The target is a GntR family transcriptional regulator from Actinomycetota, possibly a single domain of it.

Target sequence: MNGGVVEIVLSNSSGVPLYEQITSQIRAAILTGQLPEGAPLVSLRQLARDLQVSLITVTRAYNDLAAEELITNVPGKGSYVLPVNRAAAQASARATVRDQLTRTVSTAHTAGLALSDVRDLLEEVWNENQRG

Starting antibody Fv, numbered sequentially along each chain: VH: EVKLHQSGAELVNPGASVKISCKAPGYILGNLAIEWVKQRPGHGLEWIGEIRLLSGKTNYNEKFKDKATFTADTSSNTAYMQLSSLTSDDSAVYYCAKGRLGYWGQGTTVTVSS VL: DIELTQSPSSMYASLGERVTITCKASQDISGFLNWFQQKPGKSPKTLIYHADNLDDGVPSRFSGSGSGQDYSLIISSLEFEDMGIYYCLQNYRTPFTFGGGTKLELK

The two are predicted to dock like this:
């Protein structure tokens, strides 16, 4: 049962745009296999109504997922999960994280923070994101 | 059409507890939170809180944190609300809702006898 | 908590009239405002979600508008079946909150 059910939780207080909150949760579900290859997604209209957001918001999220090649939007038929090479996807994500950390470290050096300060902050952020 | 089905009306004594059920249809992808709302004539509607069916995570309105307790049975897509230490002020119609108050159950009338 | 001020609290209108009900939020709620109808002894029925989206099965004479703090529900031509109580609600942030309601009665 739980392997086929994906909850989307939205927050207007997180500072993250709603379409990005939708995109990130669906992406995670695809990459973890909760939404398997070939699985149909609910329609744009149904998801907008279920999440109580504008159709534009859901449309943006599905288009972003399609641009990332995680889903395909088939006119008149709906949206479907594409095959994903998880190792390649993780390698790409790792490169992105490394790039972001490089910028973070540069900021920390300019501010005079020690490595231990950055490590403590990383642990704090890591723990906060596991609560969501 | 999304249909939420609630348990039937309750007549209870002061100081007792009552447990109301709300059965939701299954979803593959979407909002799995069940909201609870109190309605009394002359007092409008009040959001009691919510429970996420999949995780069991709860969020209570501060006004009701000592009155209501939410549980869920994920296998049956059923949420429960227990109201404790009942008084006449708890006599009301209680609704469950889904989709951030987009879909509503039929209501459960709770009457606390005097 | 986000307060919703709904106006008017009650009104009389004739069949065929245009009816407007307003709802003002105490802060910007970015269109996260629903309208629902409740008839005596019945459960709420959603009419409009996210400010201006007509819910399935709701007659096209109903519409919603607004943004920020100011929202309206419009019935373009009142019909007998439209009698009842109308509420706005915000689902922008918890605790979700409701307007005080508008009782709509036939003149």
């Amino acid at each position: 049962m739980n392997g086929g059910v994906v909850e989307i939780v939205l927050s207007n207080s997180s500072g993250v745009p709603l379409y990005e909150q939708i995109t990130s949760q669906i992406r995670a579900a695809i990459l973890t296999g909760q939404l398997p290859e070939g699985a149909p997604l609910v329609s744009l209209r149904q998801l907008a109504r279920d999440l109580q957001v504008s159709l534009i918001t859901v449309t943006r999220a599905y288009n972003d997922l399609a641009a990332e090649e995680l889903i395909t939007n088939v006119p008149g038929k709906g949206s479907y999960v594409l095959p994903v090479n998880r190792a390649a996807a993780q390698a790409s994500a790792r490169a992105t994280v490394r790039d972001q950390l490089t910028r973070t470290v540069s900021t920390a050096h300019t501010a005079g923070l020690a490595l231990s300060d950055v490590r403590d902050l990383l642990e704090e952020v890591w723990n906060e994101n596991q609560r969501g | 059409e999304v249909k939420l089905h609630q348990s039937g009306a309750e007549l209870v004594n002061p100081g007792a507890s009552v447990k109301i059920s709300c059965k939701a249809p299954g979803y593959i992808l979407g909002n799995l939170a069940i909201e609870w709302v109190k309605q009394r004539p002359g007092h409008g509607l009040e959001w009691i809180g919510e429970i996420r069916l999949l995780s069991g995570k709860t969020n209570y309105n501060e006004k009701f944190k000592d009155k209501a307790t939410f549980t869920a049975d994920t296998s049956s897509n059923t949420a429960y609300m227990q109201l404790s230490s009942l008084t006449s002020d708890d006599s009301a119609v209680y609704y469950c809702a889904k989709g951030r108050l987009g879909y509503w159950g039929q209501g459960t009338t709770v009457t606390v006898s005097s | 908590d986000i307060e919703l001020t709904q106006s008017p609290s009650s009104m009389y209108a004739s069949l065929g009239e245009r009816v407007t009900i307003t709802c003002k939020a105490s802060q910007d709620i970015s269109g996260f405002l629903n309208w629902f109808q409740q008839k005596p002894g019945k459960s709420p029925k959603t009419l409009i979600y996210h400010a201006d989206n007509l819910d399935d099965g709701v007659p096209s004479r109903f519409s919603g508008s607004g943004s920020g703090q100011d929202y309206s529900l419009i019935i373009s031509s009142l019909e007998f079946e439209d009698m009842g109580i109308y509420y706005c609600l915000q689902n922008y942030r918890t605790p979700f909150t409701f307007g005080g309601g508008t009782k709509l009665e036939l003149k």

Everything said here about structures and binding comes from computational prediction rather than measurement.

## Step 1: CDR-L1

Light-chain F32W enlarges a ring that rests against target Asn12, Leu18 and Val53. Predicted affinity increases, and the variant becomes the baseline. Trp32 keeps all three partners, reaches Gln52 and hydrogen-bonds to Asn12. The indole probably suits this mixed patch because it offers both a broad nonpolar face and an NH donor.

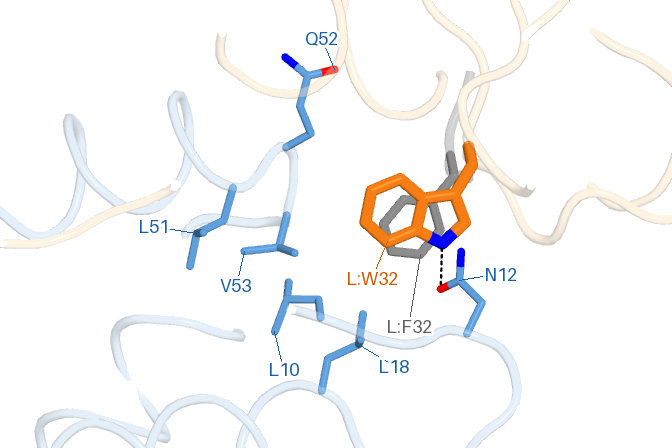
Light-chain F32W near target Asn12, Leu18, Gln52 and Val53, with the old side chain gray, the new one orange and target residues blue. In every panel, a dashed line is a polar contact in that particular model; the discussion ignores those that don't recur across predictions.

## Step 2: CDR-H1, H3 and L2

Heavy-chain N31H and G99Y come with light-chain H50S. Asn31 hydrogen-bonds through its backbone to target Asp50, Gly99 grazes Asp50 and Gln52, and His50 lies against Gln52. The result is a large predicted loss. No reliable binding mode emerges, so crowding by Tyr99 is only a guess.

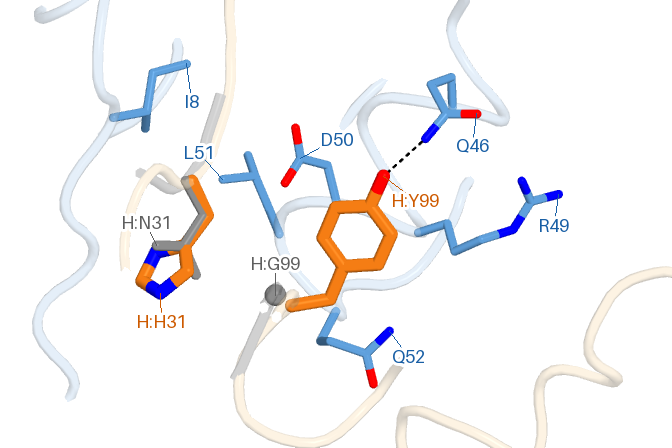
Heavy-chain G99Y and N31H beside target Arg49, Asp50, Leu51 and Gln52.

## Step 3: CDR-H3 and L3

Heavy-chain G99P and G102N accompany light-chain N91D. Gly99 sits near target Asp50, the Gly102 backbone hydrogen-bonds to Arg49, and Asn91 bonds to Gln52. This variant comes out far behind in the prediction. Its placement is uncertain, though replacing two glycines could deny CDR-H3 a conformation it needs.

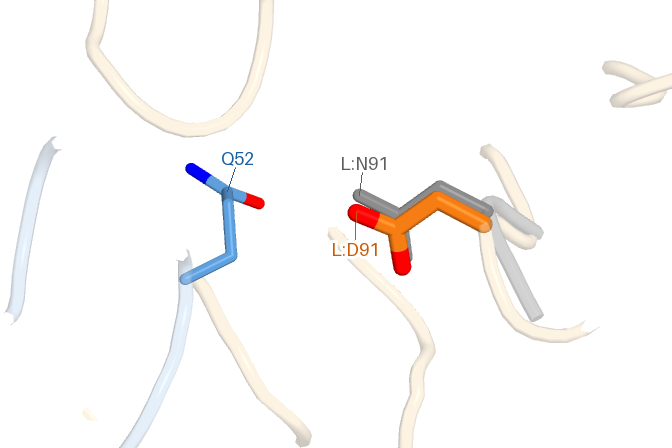
Light-chain N91D near target Gln52, with the variant overlaid on the earlier design's pose.

## Step 4: CDR-H1 and L2

Heavy-chain Y27N replaces a ring that brushes target Val5, Gln46 and Asp50, while light-chain D55S removes a salt bridge to Arg49. Predicted affinity decreases. Asn27 hydrogen-bonds to Asp50 and light-chain Asp56 picks up Arg49, but Ser55 makes no lasting contact, and the hydrogen bonds from heavy-chain Gly102 and light-chain Asn91 disappear. Removing an acid beside the target's arginine is the likelier cost.

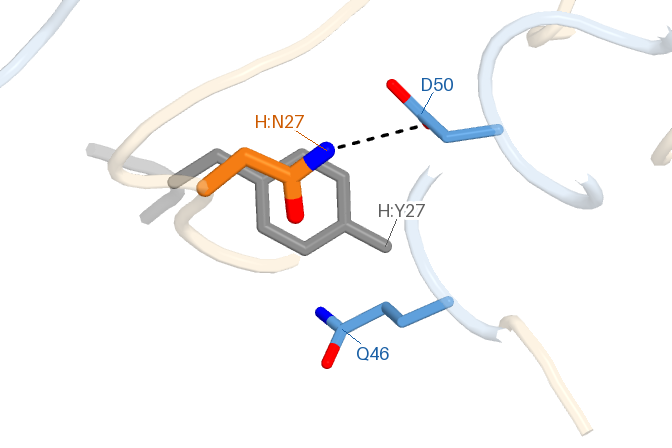
Heavy-chain Y27N beside target Gln46 and Asp50.

## Step 5: CDR-H3 and L1

Heavy-chain R100L changes a residue that skims target Leu10, Asn12, Leu51 and Gln52. Light-chain W32F reverts the indole covering Asn12, Leu18, Gln52 and Val53. The pair is inferior by the score. Leu100 settles against Gln52, but Phe32 retains only Asn12 and Leu18, without the hydrogen bond. Given step 1, the smaller ring probably explains at least part of this.

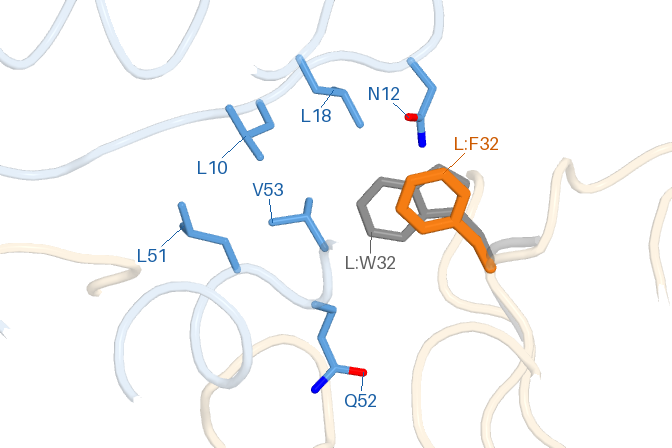
Light-chain W32F among target Asn12, Leu18, Gln52 and Val53.

## Step 6: CDR-H1 and L1

Heavy-chain L29I alters the leucine nestled among target Val6, Ile8, Ile26 and Val42, and light-chain W32H shrinks the indole beside Asn12 and Leu18. A large predicted loss follows. Ile29 keeps the same four neighbors, whereas His32 holds only Asn12, hydrogen bond included. Light-chain Asn34 also loses its bond to Gln52. A donor without the broad ring seems insufficient, although branching at position 29 may contribute.

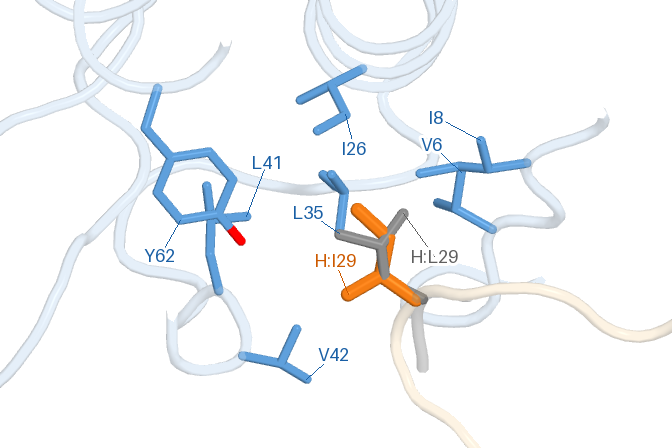
Heavy-chain L29I among target Val6, Ile8, Ile26 and Val42.

## Step 7: the same two positions

Heavy-chain L29F puts a ring into that hydrophobic cluster, and light-chain W32Q takes one away from the Asn12 patch. Predicted affinity decreases sharply. Phe29 adds target Leu35, Leu41 and Leu47 to its neighbors, while Gln32 keeps only the Asn12 hydrogen bond. The extra contacts at 29 apparently cannot offset the surface lost at 32, and could themselves reflect crowding.

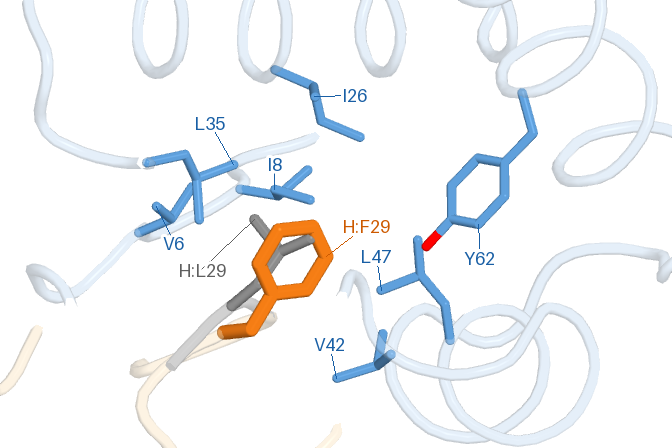
Heavy-chain L29F surrounded by target Val6, Ile8, Ile26, Leu35, Val42 and Leu47.

## Step 8: CDR-H1 and L3

Heavy-chain G30F joins light-chain N91T and Y92Q. Gly30 pairs backbone to backbone with target Val6 and Ile8, Asn91 hydrogen-bonds to Gln52, and Tyr92 lies against Asn12, bonding to it through the backbone. By the score, the variant is far inferior. The model cannot place it convincingly; such close backbone pairing may leave no room for a ring at 30.

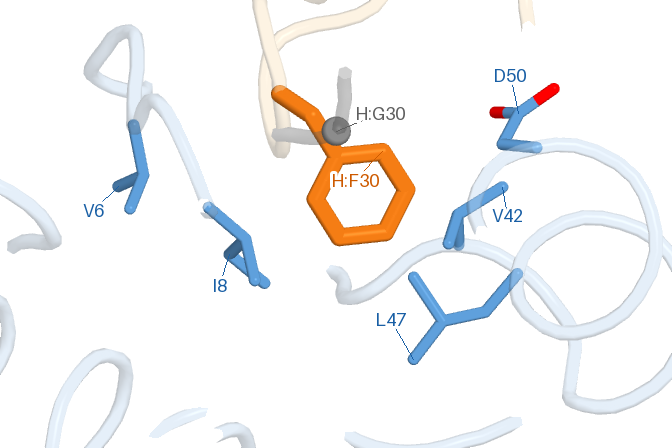
Heavy-chain G30F near target Val6, Ile8, Val42, Leu47 and Asp50.

## Step 9: CDR-H1 and H3

Heavy-chain Y27I and G99A change two residues with only glancing contacts, both near target Asp50. Together they give a predicted gain and are carried forward. Ile27 remains peripheral, Ala99 now rests against Asp50, and light-chain Asn91 loses its Gln52 bond. The added methyl plausibly fills a small gap or steadies CDR-H3, though neither substitution is tested alone.

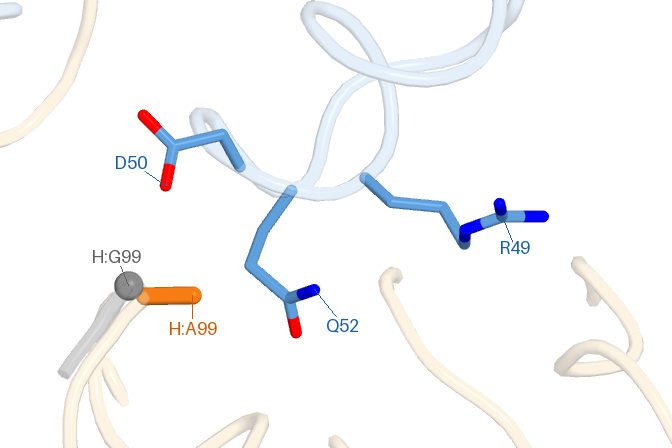
Heavy-chain G99A beside target Arg49, Asp50 and Gln52.

## Step 10: CDR-H2, H3 and L3

Heavy-chain R52I and A99W come with light-chain Y92F. Arg52 forms a salt bridge with target Glu7 and touches Val9, Ala99 meets Asp50, and Tyr92 meets Asn12. The prediction puts this combination far behind. There is no trustworthy pose to inspect, but an oversized residue at 99 and the missing charge at 52 are both suspects.

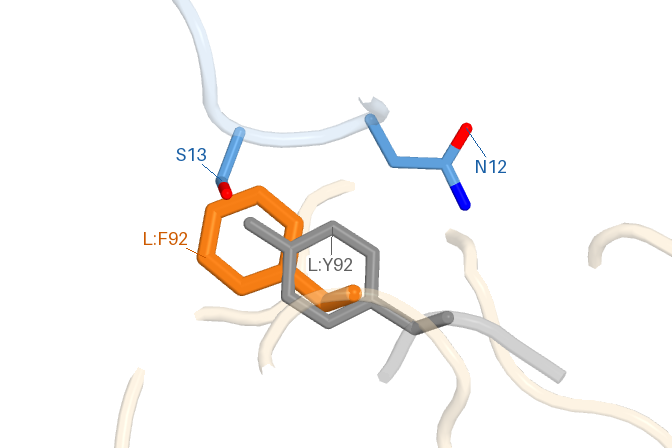
Light-chain Y92F next to target Asn12 and Ser13.

## Step 11: CDR-H1, H2 and L1

Heavy-chain I28K and K57R accompany light-chain N34T. Ile28 pairs with the backbone of target Val6, Lys57 has no persistent contact, and Asn34 hydrogen-bonds to Gln52. Predicted affinity increases, making this the new baseline.

Lys28 preserves the backbone pairing, Arg57 stays clear of the target, and Thr34 only brushes Gln52. Heavy-chain Tyr103 now hydrogen-bonds to Gln52, while light-chain framework Tyr49 trades target Arg49 for Val53 and light-chain Asn53 reaches Ser54. Shortening residue 34 may allow this rearrangement, but the credit cannot be divided.

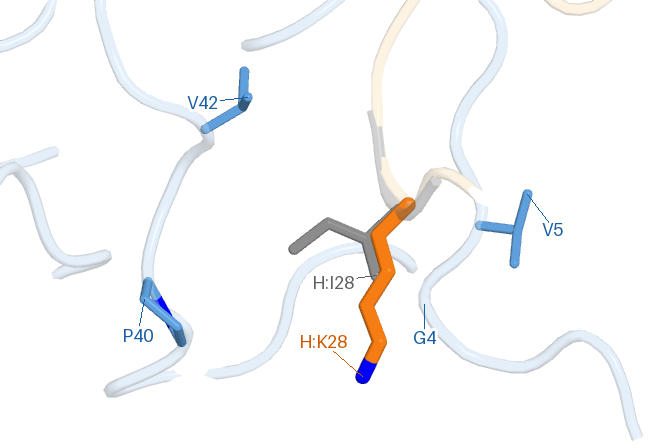
Heavy-chain I28K near target Gly4, Val5, Pro40 and Val42.

## Step 12: CDR-H1 and H3

Three heavy-chain substitutions come together: L29P, G30E and Y103K. Leu29 occupies the hydrophobic cluster, Gly30 pairs with target Val6 and Ile8, and Tyr103 hydrogen-bonds to Arg49 and Gln52. The predicted loss is large. The binding geometry is unresolved; proline and glutamate could disrupt the backbone pairing, and lysine would bring positive charge toward Arg49.

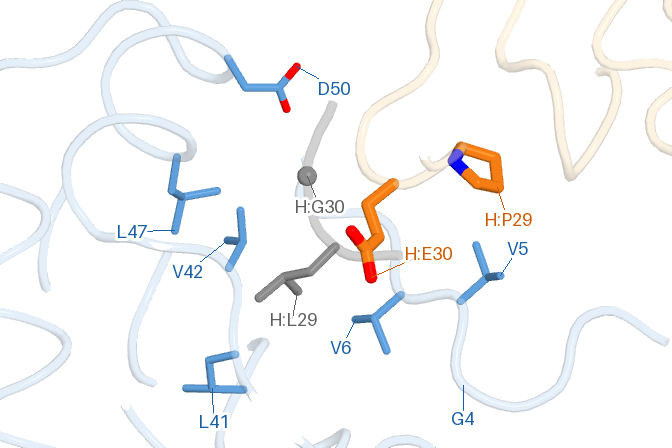
Heavy-chain L29P and G30E near target Val6, Val42, Leu47 and Asp50, superimposed on the earlier design's pose.

## Step 13: all three heavy-chain loops

Heavy-chain L29I, R52M and Y103G alter the contacts with the target's hydrophobic cluster, Glu7, and Arg49 and Gln52, respectively. Predicted affinity decreases steeply. Ile29 exchanges Ile26 for Leu35 and Leu41, Met52 touches Glu7 without a salt bridge, and Gly103 loses hold of the target. Stripping polar interactions from two regions probably outweighs a new bond from heavy-chain Arg100 to the Leu10 backbone.

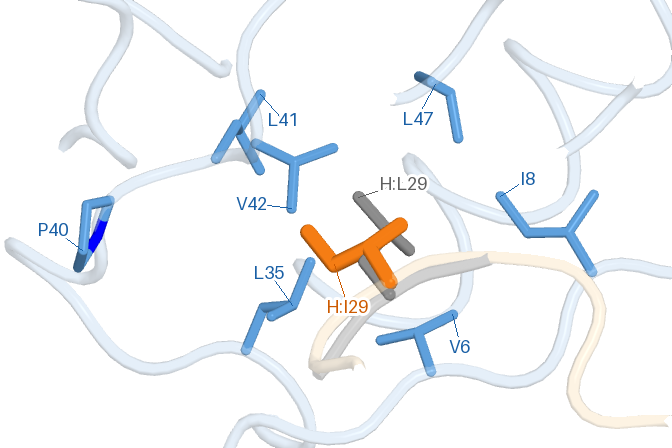
Heavy-chain L29I among target Val6, Ile8, Leu35, Leu41 and Val42.

## Step 14: CDR-H1, H3 and L3

Heavy-chain L29V and Y103P join light-chain Y92K, shortening the leucine in the cluster and replacing the tyrosines against target Arg49 and Asn12. This variant is much inferior by the score. With no dependable complex predicted, contacts cannot identify the cause, though each substitution removes hydrophobic or aromatic surface.

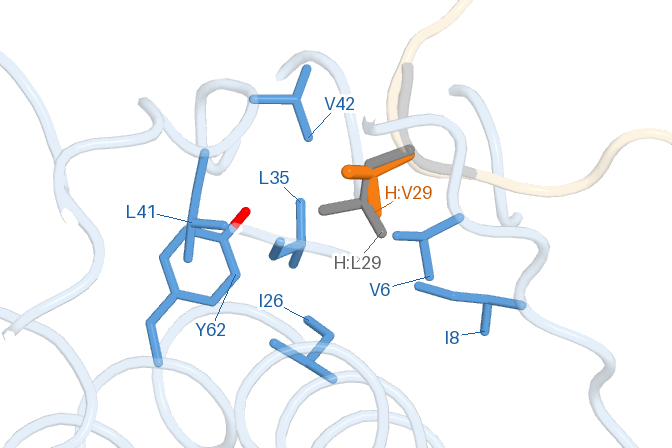
Heavy-chain L29V near target Val6, Ile8, Ile26 and Val42.

## Step 15: two glycines

Heavy-chain K28G and A99G remove the side chains from a residue paired with the target Val6 backbone and one touching Asp50. The pair comes out far behind in the prediction. Gly28 keeps its backbone bond, but Gly99 only skims the target and heavy-chain Tyr103 loses both hydrogen bonds. Added loop flexibility may be responsible, which would fit a role for Ala99 in step 9.

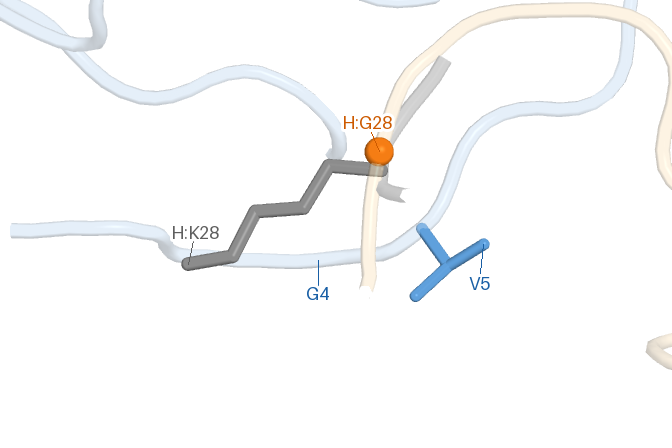
Heavy-chain K28G beside target Gly4 and Val5.

## Step 16: CDR-H2 and L3

Heavy-chain R52Y replaces the salt-bridge partner of target Glu7, and light-chain Y92G removes the ring against Asn12. The outcome is a predicted loss. Tyr52 still covers Glu7 and Val9 but cannot pair charges, while Gly92 scarcely reaches Asn12 and loses the backbone hydrogen bond. Either could account for it.

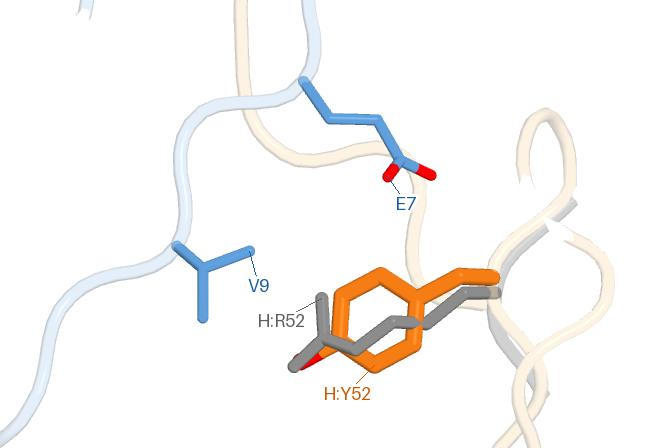
Heavy-chain R52Y against target Glu7 and Val9.

## Step 17: CDR-H1

Heavy-chain L29Q and N31Q change the leucine in the cluster and the asparagine against target Asp50. Predicted affinity decreases. Gln29 bonds to the Val42 backbone and touches Val6, Leu35 and Leu41, but gives up Ile8 and Ile26. Gln31 bonds to the Asp50 backbone and meets Leu51. These hydrogen bonds probably do not repay putting an amide among nonpolar side chains.

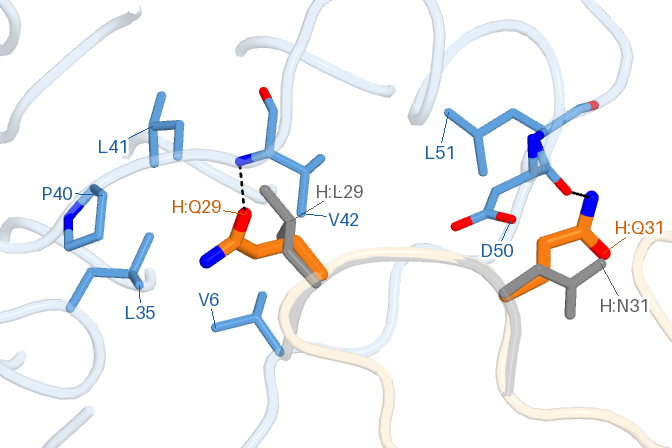
Heavy-chain L29Q and N31Q near target Val6, Leu41, Val42, Asp50 and Leu51.

## What the predictions favor

The best design is the step 11 variant, carrying heavy-chain Y27I, I28K, K57R and G99A with light-chain F32W and N34T. It shows a large predicted gain over the start, with a confidently modelled interface.

Final sequences: VH: EVKLHQSGAELVNPGASVKISCKAPGIKLGNLAIEWVKQRPGHGLEWIGEIRLLSGRTNYNEKFKDKATFTADTSSNTAYMQLSSLTSDDSAVYYCAKARLGYWGQGTTVTVSS VL: DIELTQSPSSMYASLGERVTITCKASQDISGWLTWFQQKPGKSPKTLIYHADNLDDGVPSRFSGSGSGQDYSLIISSLEFEDMGIYYCLQNYRTPFTFGGGTKLELK

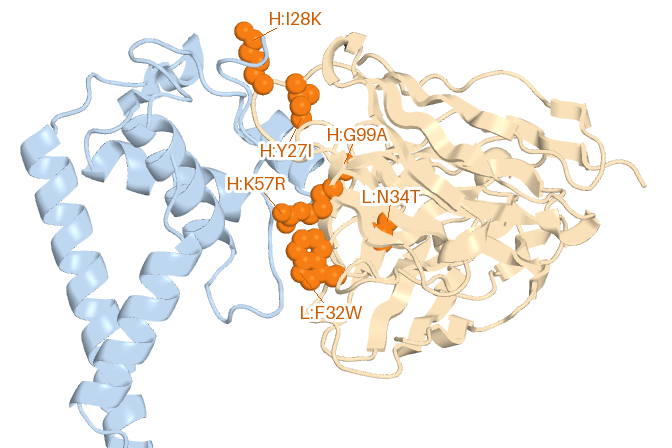
The final complex, with the target pale blue, the binder pale orange and side chains that differ from the start as orange spheres.

The clearest preference, and the only one isolated by a single substitution, is tryptophan at light-chain 32, covering target Leu18, Gln52 and Val53 while hydrogen-bonding to Asn12. Light-chain Tyr92 supports that patch.

The other preferences are inferred from combined substitutions. Along target Val6 to Val9, the predictions favor backbone pairing by heavy-chain residue 28 and Gly30, a leucine at 29 in the hydrophobic cluster, and Arg52 opposite Glu7. Around the helix bearing target Arg45, Arg49 and Asp50, they favor acids at light-chain 55 and 56 for the arginines, heavy-chain Asn31 and a small alanine at 99 against Asp50, and heavy-chain Tyr103 bridging Arg49 and Gln52.

The changes to avoid, as modelled, are shrinking light-chain 32, putting bulk at heavy-chain 30 or 99, placing proline in the contacting loops, making heavy-chain 29 polar, and removing the charged partners of target Glu7 and Arg49 or the ring at heavy-chain 103.